User: A lone tryptophan sits on a helix at this site on FeoA, an iron transport protein from Bacillota. How does this minibinder meet it and the surface around it?

The target is: MAVRLRRRECFLGDLPPGTCGRVVEILARDLWRKRFMDLGFTPGTVVEVVRRSPTGDPIAYRLRGTTIALRREAAALIRVEACGDGVVP

The starting binder is: GGNNIALIIKGSIEEAQEQYKKILEEVEEKASKSKKKKAKKIADKVEEYFKKVEGNEELWEKHKLPIYTLMLDILEILNQ

Co-folded model of the target and the binder:
Amino acid sequence: MAVRLRRRECFLGDLPPGTCGRVVEILARDLWRKRFMDLGFTPGTVVEVVRRSPTGDPIAYRLRGTTIALRREAAALIRVEACGDGVVP
Amino acid sequence: GGNNIALIIKGSIEEAQEQYKKILEEVEEKASKSKKKKAKKIADKVEEYFKKVEGNEELWEKHKLPIYTLMLDILEILNQ
Repeated sequence: MAVRLRRRECFLGDLPPGTCGRVVEILARDLWRKRFMDLGFTPGTVVEVVRRSPTGDPIAYRLRGTTIALRREAAALIRVEACGDGVVP
Repeated sequence: GGNNIALIIKGSIEEAQEQYKKILEEVEEKASKSKKKKAKKIADKVEEYFKKVEGNEELWEKHKLPIYTLMLDILEILNQ
């Protein structure tokens, strides 16, 4: 945790458009967890932030050849390690 | 139930309209009368957007996330 305070980890919903993150953990439980896993949000998967809607929610994410619209509240349940923004995985 | 957190964004308006039809079918099948009324208000906006972007690829690309926002809003009514 303390080492990760240097911005290596954040939540998927915190990443700005044009950046990416590698999935570390899914905090969701039960049906939401299963849905995330089925969509490809699994540990180690790289997720690109494609764009935000004009209101900033939902956000379009790209992973494994698929683009997904995801609410910010749902994206907040996916912990990631940021990549390509000065913190190297 | 709890699988309404995300929608796969389709590349074509036709595929998105098909997703929209399935969402409406789920509302008709599962929603209470009051939830159907709430969903109808949002559905009217979705249909206006589809009409606006029909035949215009550039406009579709610009507005597809707002359209998907409204579609997710309809699905969330089922979870309330």

Reply: The structures and effects described here come from computational prediction, and real binding may differ. The binder's Ile5, in a loop, rests against that tryptophan, Trp32. Binder Leu7 and Ile9 form backbone hydrogen bonds with Ala69 and Thr67 of a target strand. From the binder's third helix, Leu65 meets target Arg51, Ser53 and Ala60, Leu72 meets Pro58 and Ala69, and Asp73 forms a salt bridge with Arg71.

User: What happens with I5V and L72K?

Reply: This variant is predicted to bind far more weakly. No reliable pose emerges, so the starting design stays the baseline. Valine shortens the side chain against target Trp32, Arg35 and Phe36, while lysine brings charge to nonpolar Pro58 and Ala69. Either could contribute.

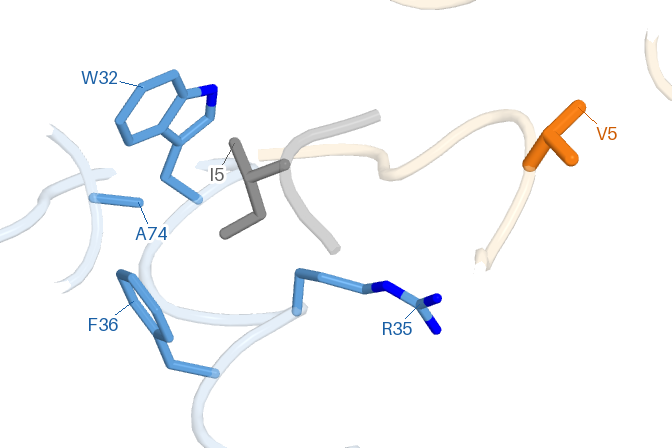
I5V overlaid on the earlier pose near target Trp32, Arg35 and Phe36, with the old side chain gray, the new one orange and target residues blue. Dashes in these pictures mark polar contacts in a single prediction; some don't hold up in repeat predictions, and the text doesn't count them.

User: And L7I with P66E?

Reply: The pair outperforms in silico and becomes the baseline. Binder Ile7 keeps the backbone bond to target Ala69, and Glu66 reaches target Pro54, where proline made no lasting contact. Binder Leu72 trades Ala69 for Arg71, and Glu76 no longer sits near the like-charged target Glu73. Removing a proline may also steady the helix, but neither substitution can be credited alone.

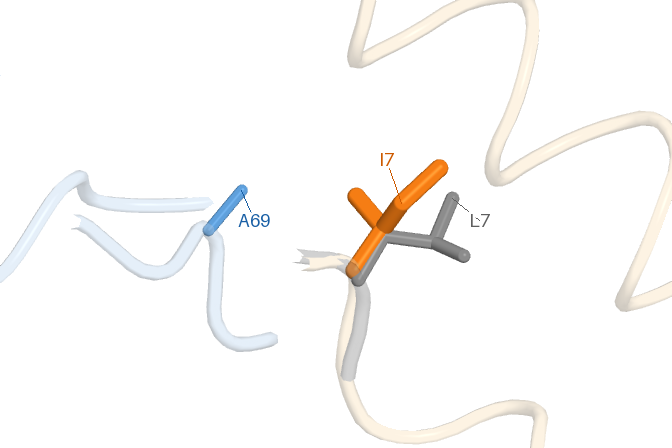
L7I beside target Ala69.

User: How about I7A, I8A, L65T and L72Q?

Reply: They give a large predicted loss, with no dependable pose, and are dropped. All four reduce hydrophobic bulk, including at binder Ile8 against target Leu39, Leu65 against Ala60, and Leu72 against Pro58. Lost packing is a plausible cause.

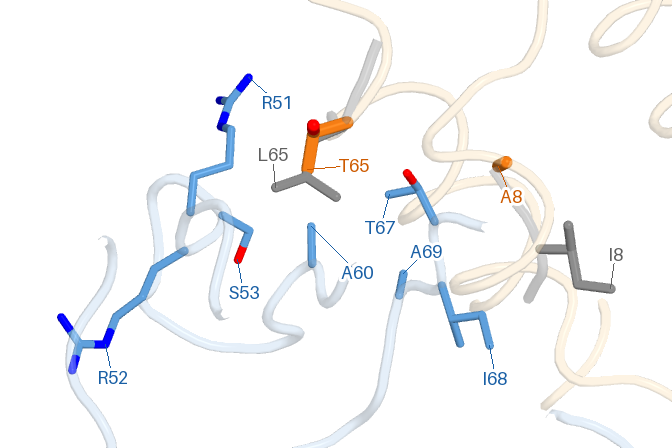
L65T and I8A overlaid on the earlier pose, near target Arg51, Ser53, Ala60 and Ile68.

User: What does L65F do?

Reply: It is predicted to bind more tightly and is carried forward. Leucine touched target Arg51, Ser53 and Ala60; phenylalanine keeps these and adds Arg52, Pro58 and Ile59. The broad ring probably covers this patch more fully. The gain comes even though binder Glu66 loses its contact with Pro54.

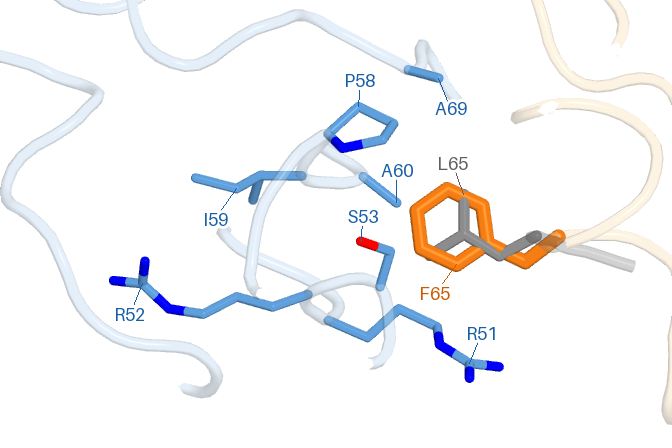
L65F among target Arg51, Arg52, Ser53, Pro58, Ile59 and Ala60.

User: What about I8V?

Reply: The prediction is essentially unchanged, and the baseline keeps Ile8. On the binder's strand, isoleucine leans on target Leu39 and Thr66, whereas valine only grazes Leu39, Thr67 and Ile68. Close packing here seems dispensable.

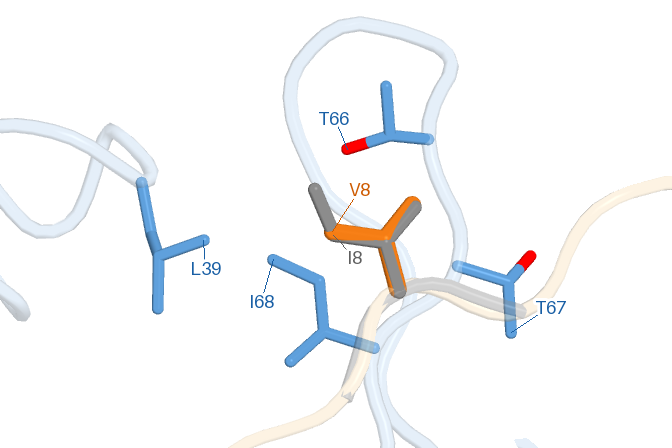
I8V near target Leu39, Thr66, Thr67 and Ile68.

User: And I5G?

Reply: It performs about the same in silico, so the baseline stands. Isoleucine's contacts with target Trp32 and Phe36 disappear, but glycine makes a backbone hydrogen bond with Arg71, and binder Asn4 settles against Trp32. The loop apparently compensates by rearranging.

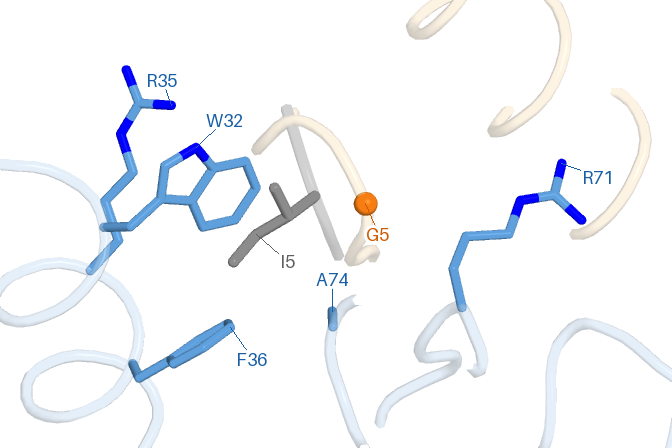
I5G near target Trp32, Phe36 and Arg71.

User: How does I9H fare?

Reply: It is expected to hurt badly and is not kept. Binder Ile9 bonds through its backbone to target Thr67 and lies against Thr67 and Ala69. With histidine, no convincing complex is predicted. A flat, more polar ring may fit poorly here and disturb the strand pairing.

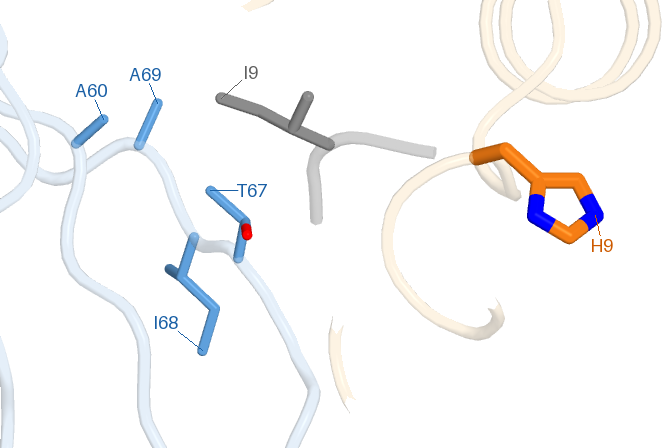
I9H overlaid on the earlier pose, near target Ala60, Thr67, Ile68 and Ala69.

User: Suppose I5Y, I8V, E29K and D73N come together?

Reply: That is a predicted gain, and all four enter the baseline. Binder Tyr5 keeps the contact with target Trp32, gives up Phe36, and both lies against Arg71 and bonds to its backbone. Asn73 replaces the salt bridge to Arg71 with a hydrogen bond. Val8 touches the target only lightly, and position 29, in the first helix, has no stable contact before or after. An aromatic ring suits tryptophan and arginine neighbors, but tyrosine's share cannot be separated out.

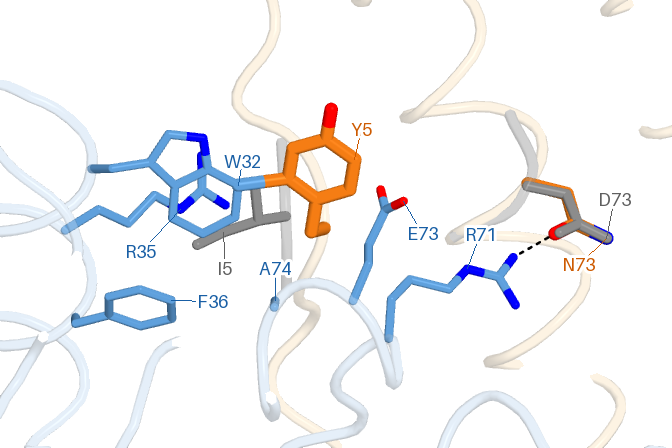
I5Y and D73N near target Trp32, Arg35 and Arg71.

User: What about G1S, at the binder's tip?

Reply: It underperforms in silico, so Gly1 stays. Glycine has no persistent contact, while serine brushes target Arg35, and binder Tyr5 adds contacts with Phe36 and Ala74. These changes do not explain the loss.

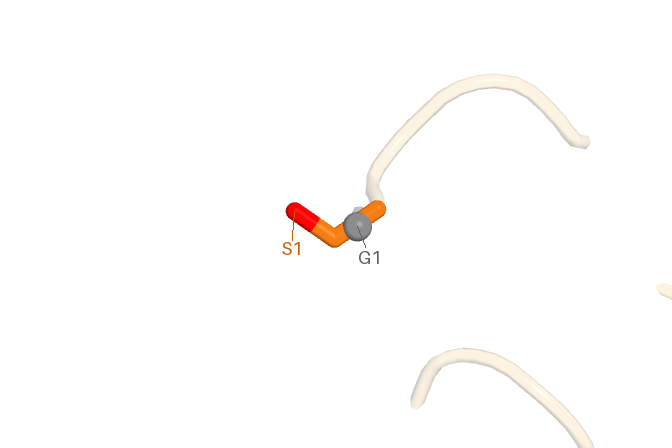
G1S, with no target residue close enough to be drawn.

User: And N4Y, Y5E, V8I and L72F?

Reply: The variant is predicted to bind more weakly and is set aside. Binder Tyr4 gains contacts with target Trp32, Phe36 and their neighbors, Ile8 regains Leu39, and Phe72 adds Ala69 and Leu70. However, Glu5 exchanges tyrosine's Trp32 and Arg71 interactions for a salt bridge with Arg35. That trade may outweigh the new packing, though the cause is not isolated.

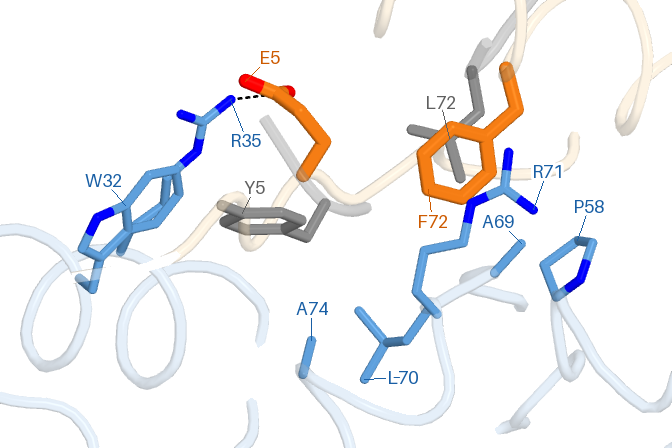
Y5E and L72F near target Trp32, Arg35, Pro58 and Arg71.

User: What comes of N3P, Y5L, I9E and F65G?

Reply: A large loss is predicted, without a trustworthy pose, and the baseline holds. Binder Asn3 and Tyr5, both against target Trp32, change together. Glutamate puts charge where Ile9 meets Thr67 and Ala69, and glycine removes the whole Phe65 ring. Those last two are likely suspects, given the single substitutions at these positions.

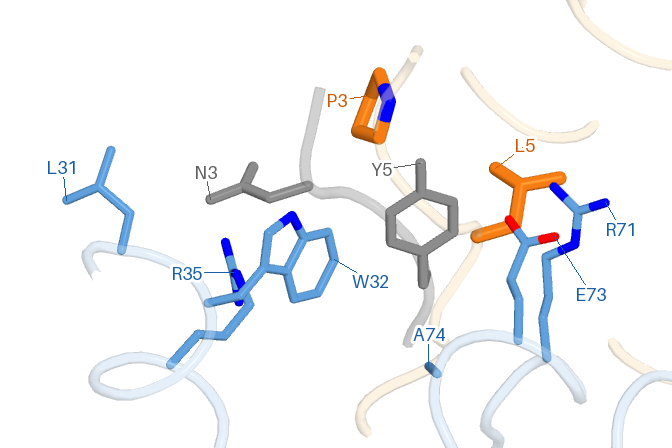
Y5L and N3P near target Leu31, Trp32 and Arg71.

User: How about N3M, Y5F, N73I and E76V?

Reply: Together they are expected to hurt, and none is adopted. Binder Met3 touches target Leu31 instead of Trp32, while Phe5 keeps the backbone bond and packs more widely. Ile73 loses the hydrogen bond to target Arg71, and Val76 still touches that arginine but lacks the salt bridge Glu76 makes in the baseline. Binder Glu66 gains a salt bridge with Arg51, and Phe65 loses Pro58. Depriving Arg71 of polar partners may be the main cost.

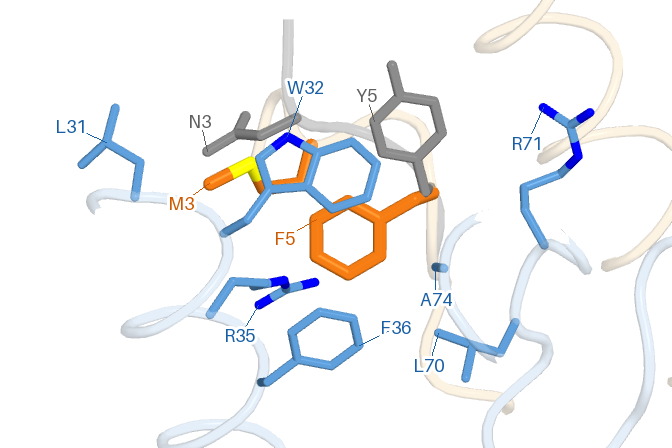
Y5F and N3M near target Leu31, Trp32, Phe36 and Arg71.

User: And E76D alone?

Reply: It is a predicted loss, so Glu76 remains. Aspartate keeps the salt bridge with target Arg71 but no longer packs against it, and extra contacts by binder Tyr5 do not compensate. Glutamate's added length probably matters, since the charge is the same.

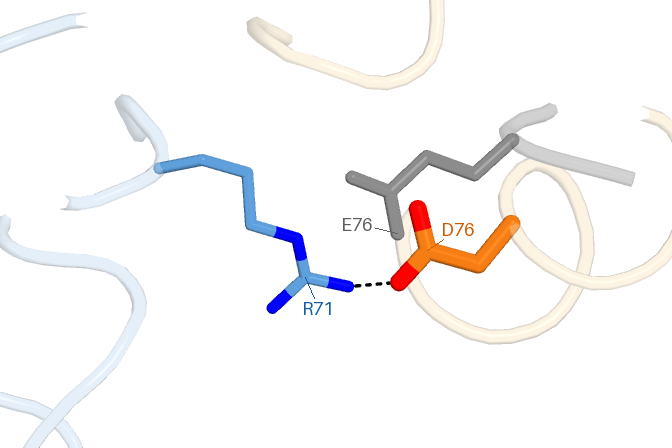
E76D beside target Arg71.

User: What do Y5F, A6I, I7V and L72V do?

Reply: They underperform by a wide margin in silico and are discarded. No pose is reliable. Isoleucine could crowd the spot where binder Ala6 skims target Leu39 and Ile68 through Leu70, next to position 7's backbone bond with Ala69. Val72 may fall short of Pro58 and Arg71. Phenylalanine at position 5 has appeared in a defined complex, so it seems a less likely cause.

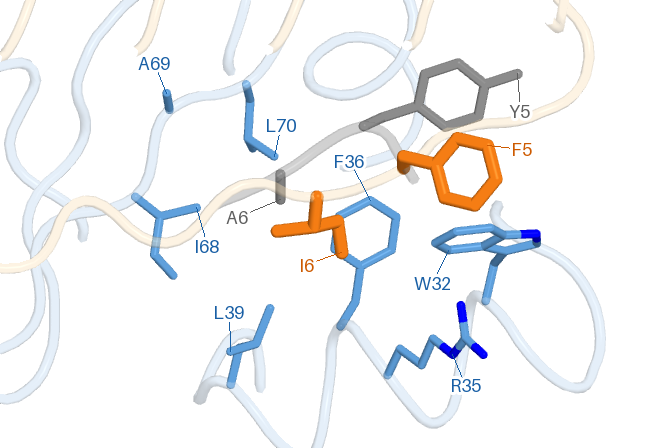
A6I and Y5F near target Trp32, Leu39, Ile68 and Leu70.

User: What about N3D with L72R?

Reply: The pair is predicted to bind much more weakly, with no credible pose, and the baseline is unchanged. Aspartate adds charge where binder Asn3 meets target Trp32. Arginine replaces leucine's nonpolar contact with Pro58 and sets a positive charge beside target Arg71, which could repel it. Their effects cannot be separated.

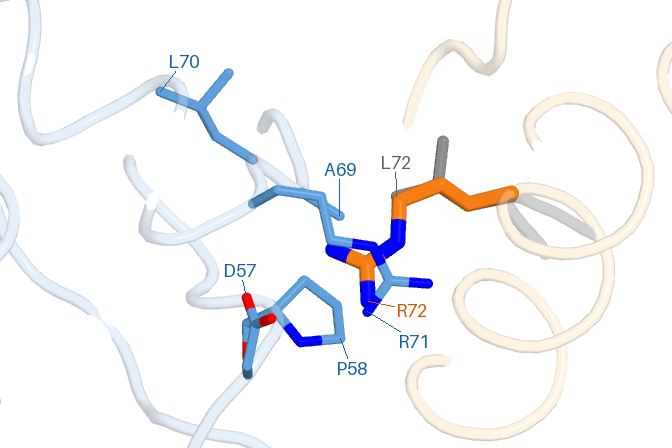
L72R overlaid on the earlier pose, near target Asp57, Pro58 and Arg71.

User: And N3W, I9R, F65I and E76K?

Reply: These are expected to hurt severely and are not retained. The binder's placement is uncertain. Tryptophan adds bulk beside target Trp32, arginine puts charge into Ile9's contact with Thr67 and Ala69, and isoleucine removes the Phe65 ring. Lysine reverses the charge that pairs with target Arg71. Any of these could be costly.

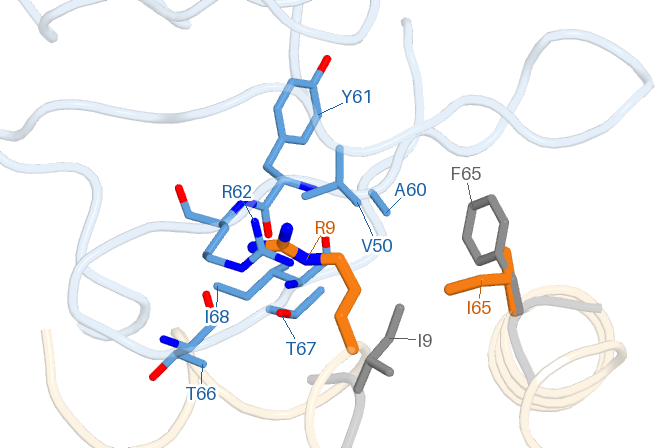
F65I and I9R overlaid on the earlier pose, near target Ala60, Arg62 and Thr67.

User: Which design is best overall?

Reply: The one carrying I5Y, L7I, I8V, E29K, L65F, P66E and D73N. It is predicted to bind far more tightly than the start, with a confidently modelled interface.

Its sequence is: GGNNYAIVIKGSIEEAQEQYKKILEEVEKKASKSKKKKAKKIADKVEEYFKKVEGNEELWEKHKFEIYTLMLNILEILNQ

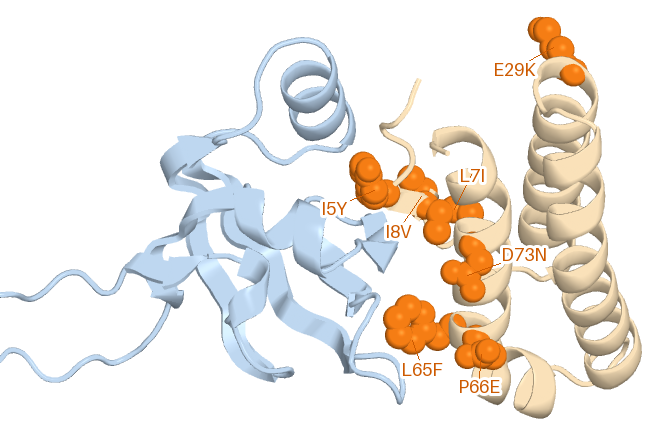
The whole final complex, with the target pale blue, the binder pale orange and side chains that differ from the start as orange spheres.

User: So what does this target want from a binder?

Reply: The predictions favor backbone pairing from binder positions 7 and 9 to target Ala69 and Thr67, with isoleucine at 9 and a broad aromatic ring at 65 over the patch from Arg51 to Ala60. Around target Arg71, they favor glutamate at 76, long enough to pack as well as pair charges, and probably a polar partner at 73.

Leucine at 72, against target Pro58 and Arg71, appears worth keeping: every variant replacing it underperforms in silico, though always with other substitutions present. Tyrosine at 5 suits target Trp32 and Arg71, but that position has also tolerated glycine, and 8 accepts isoleucine or valine.

The predictions argue against polar or charged side chains at 9 and 72, smaller ones at 65, shortening or removing the acid at 76, and serine in place of Gly1.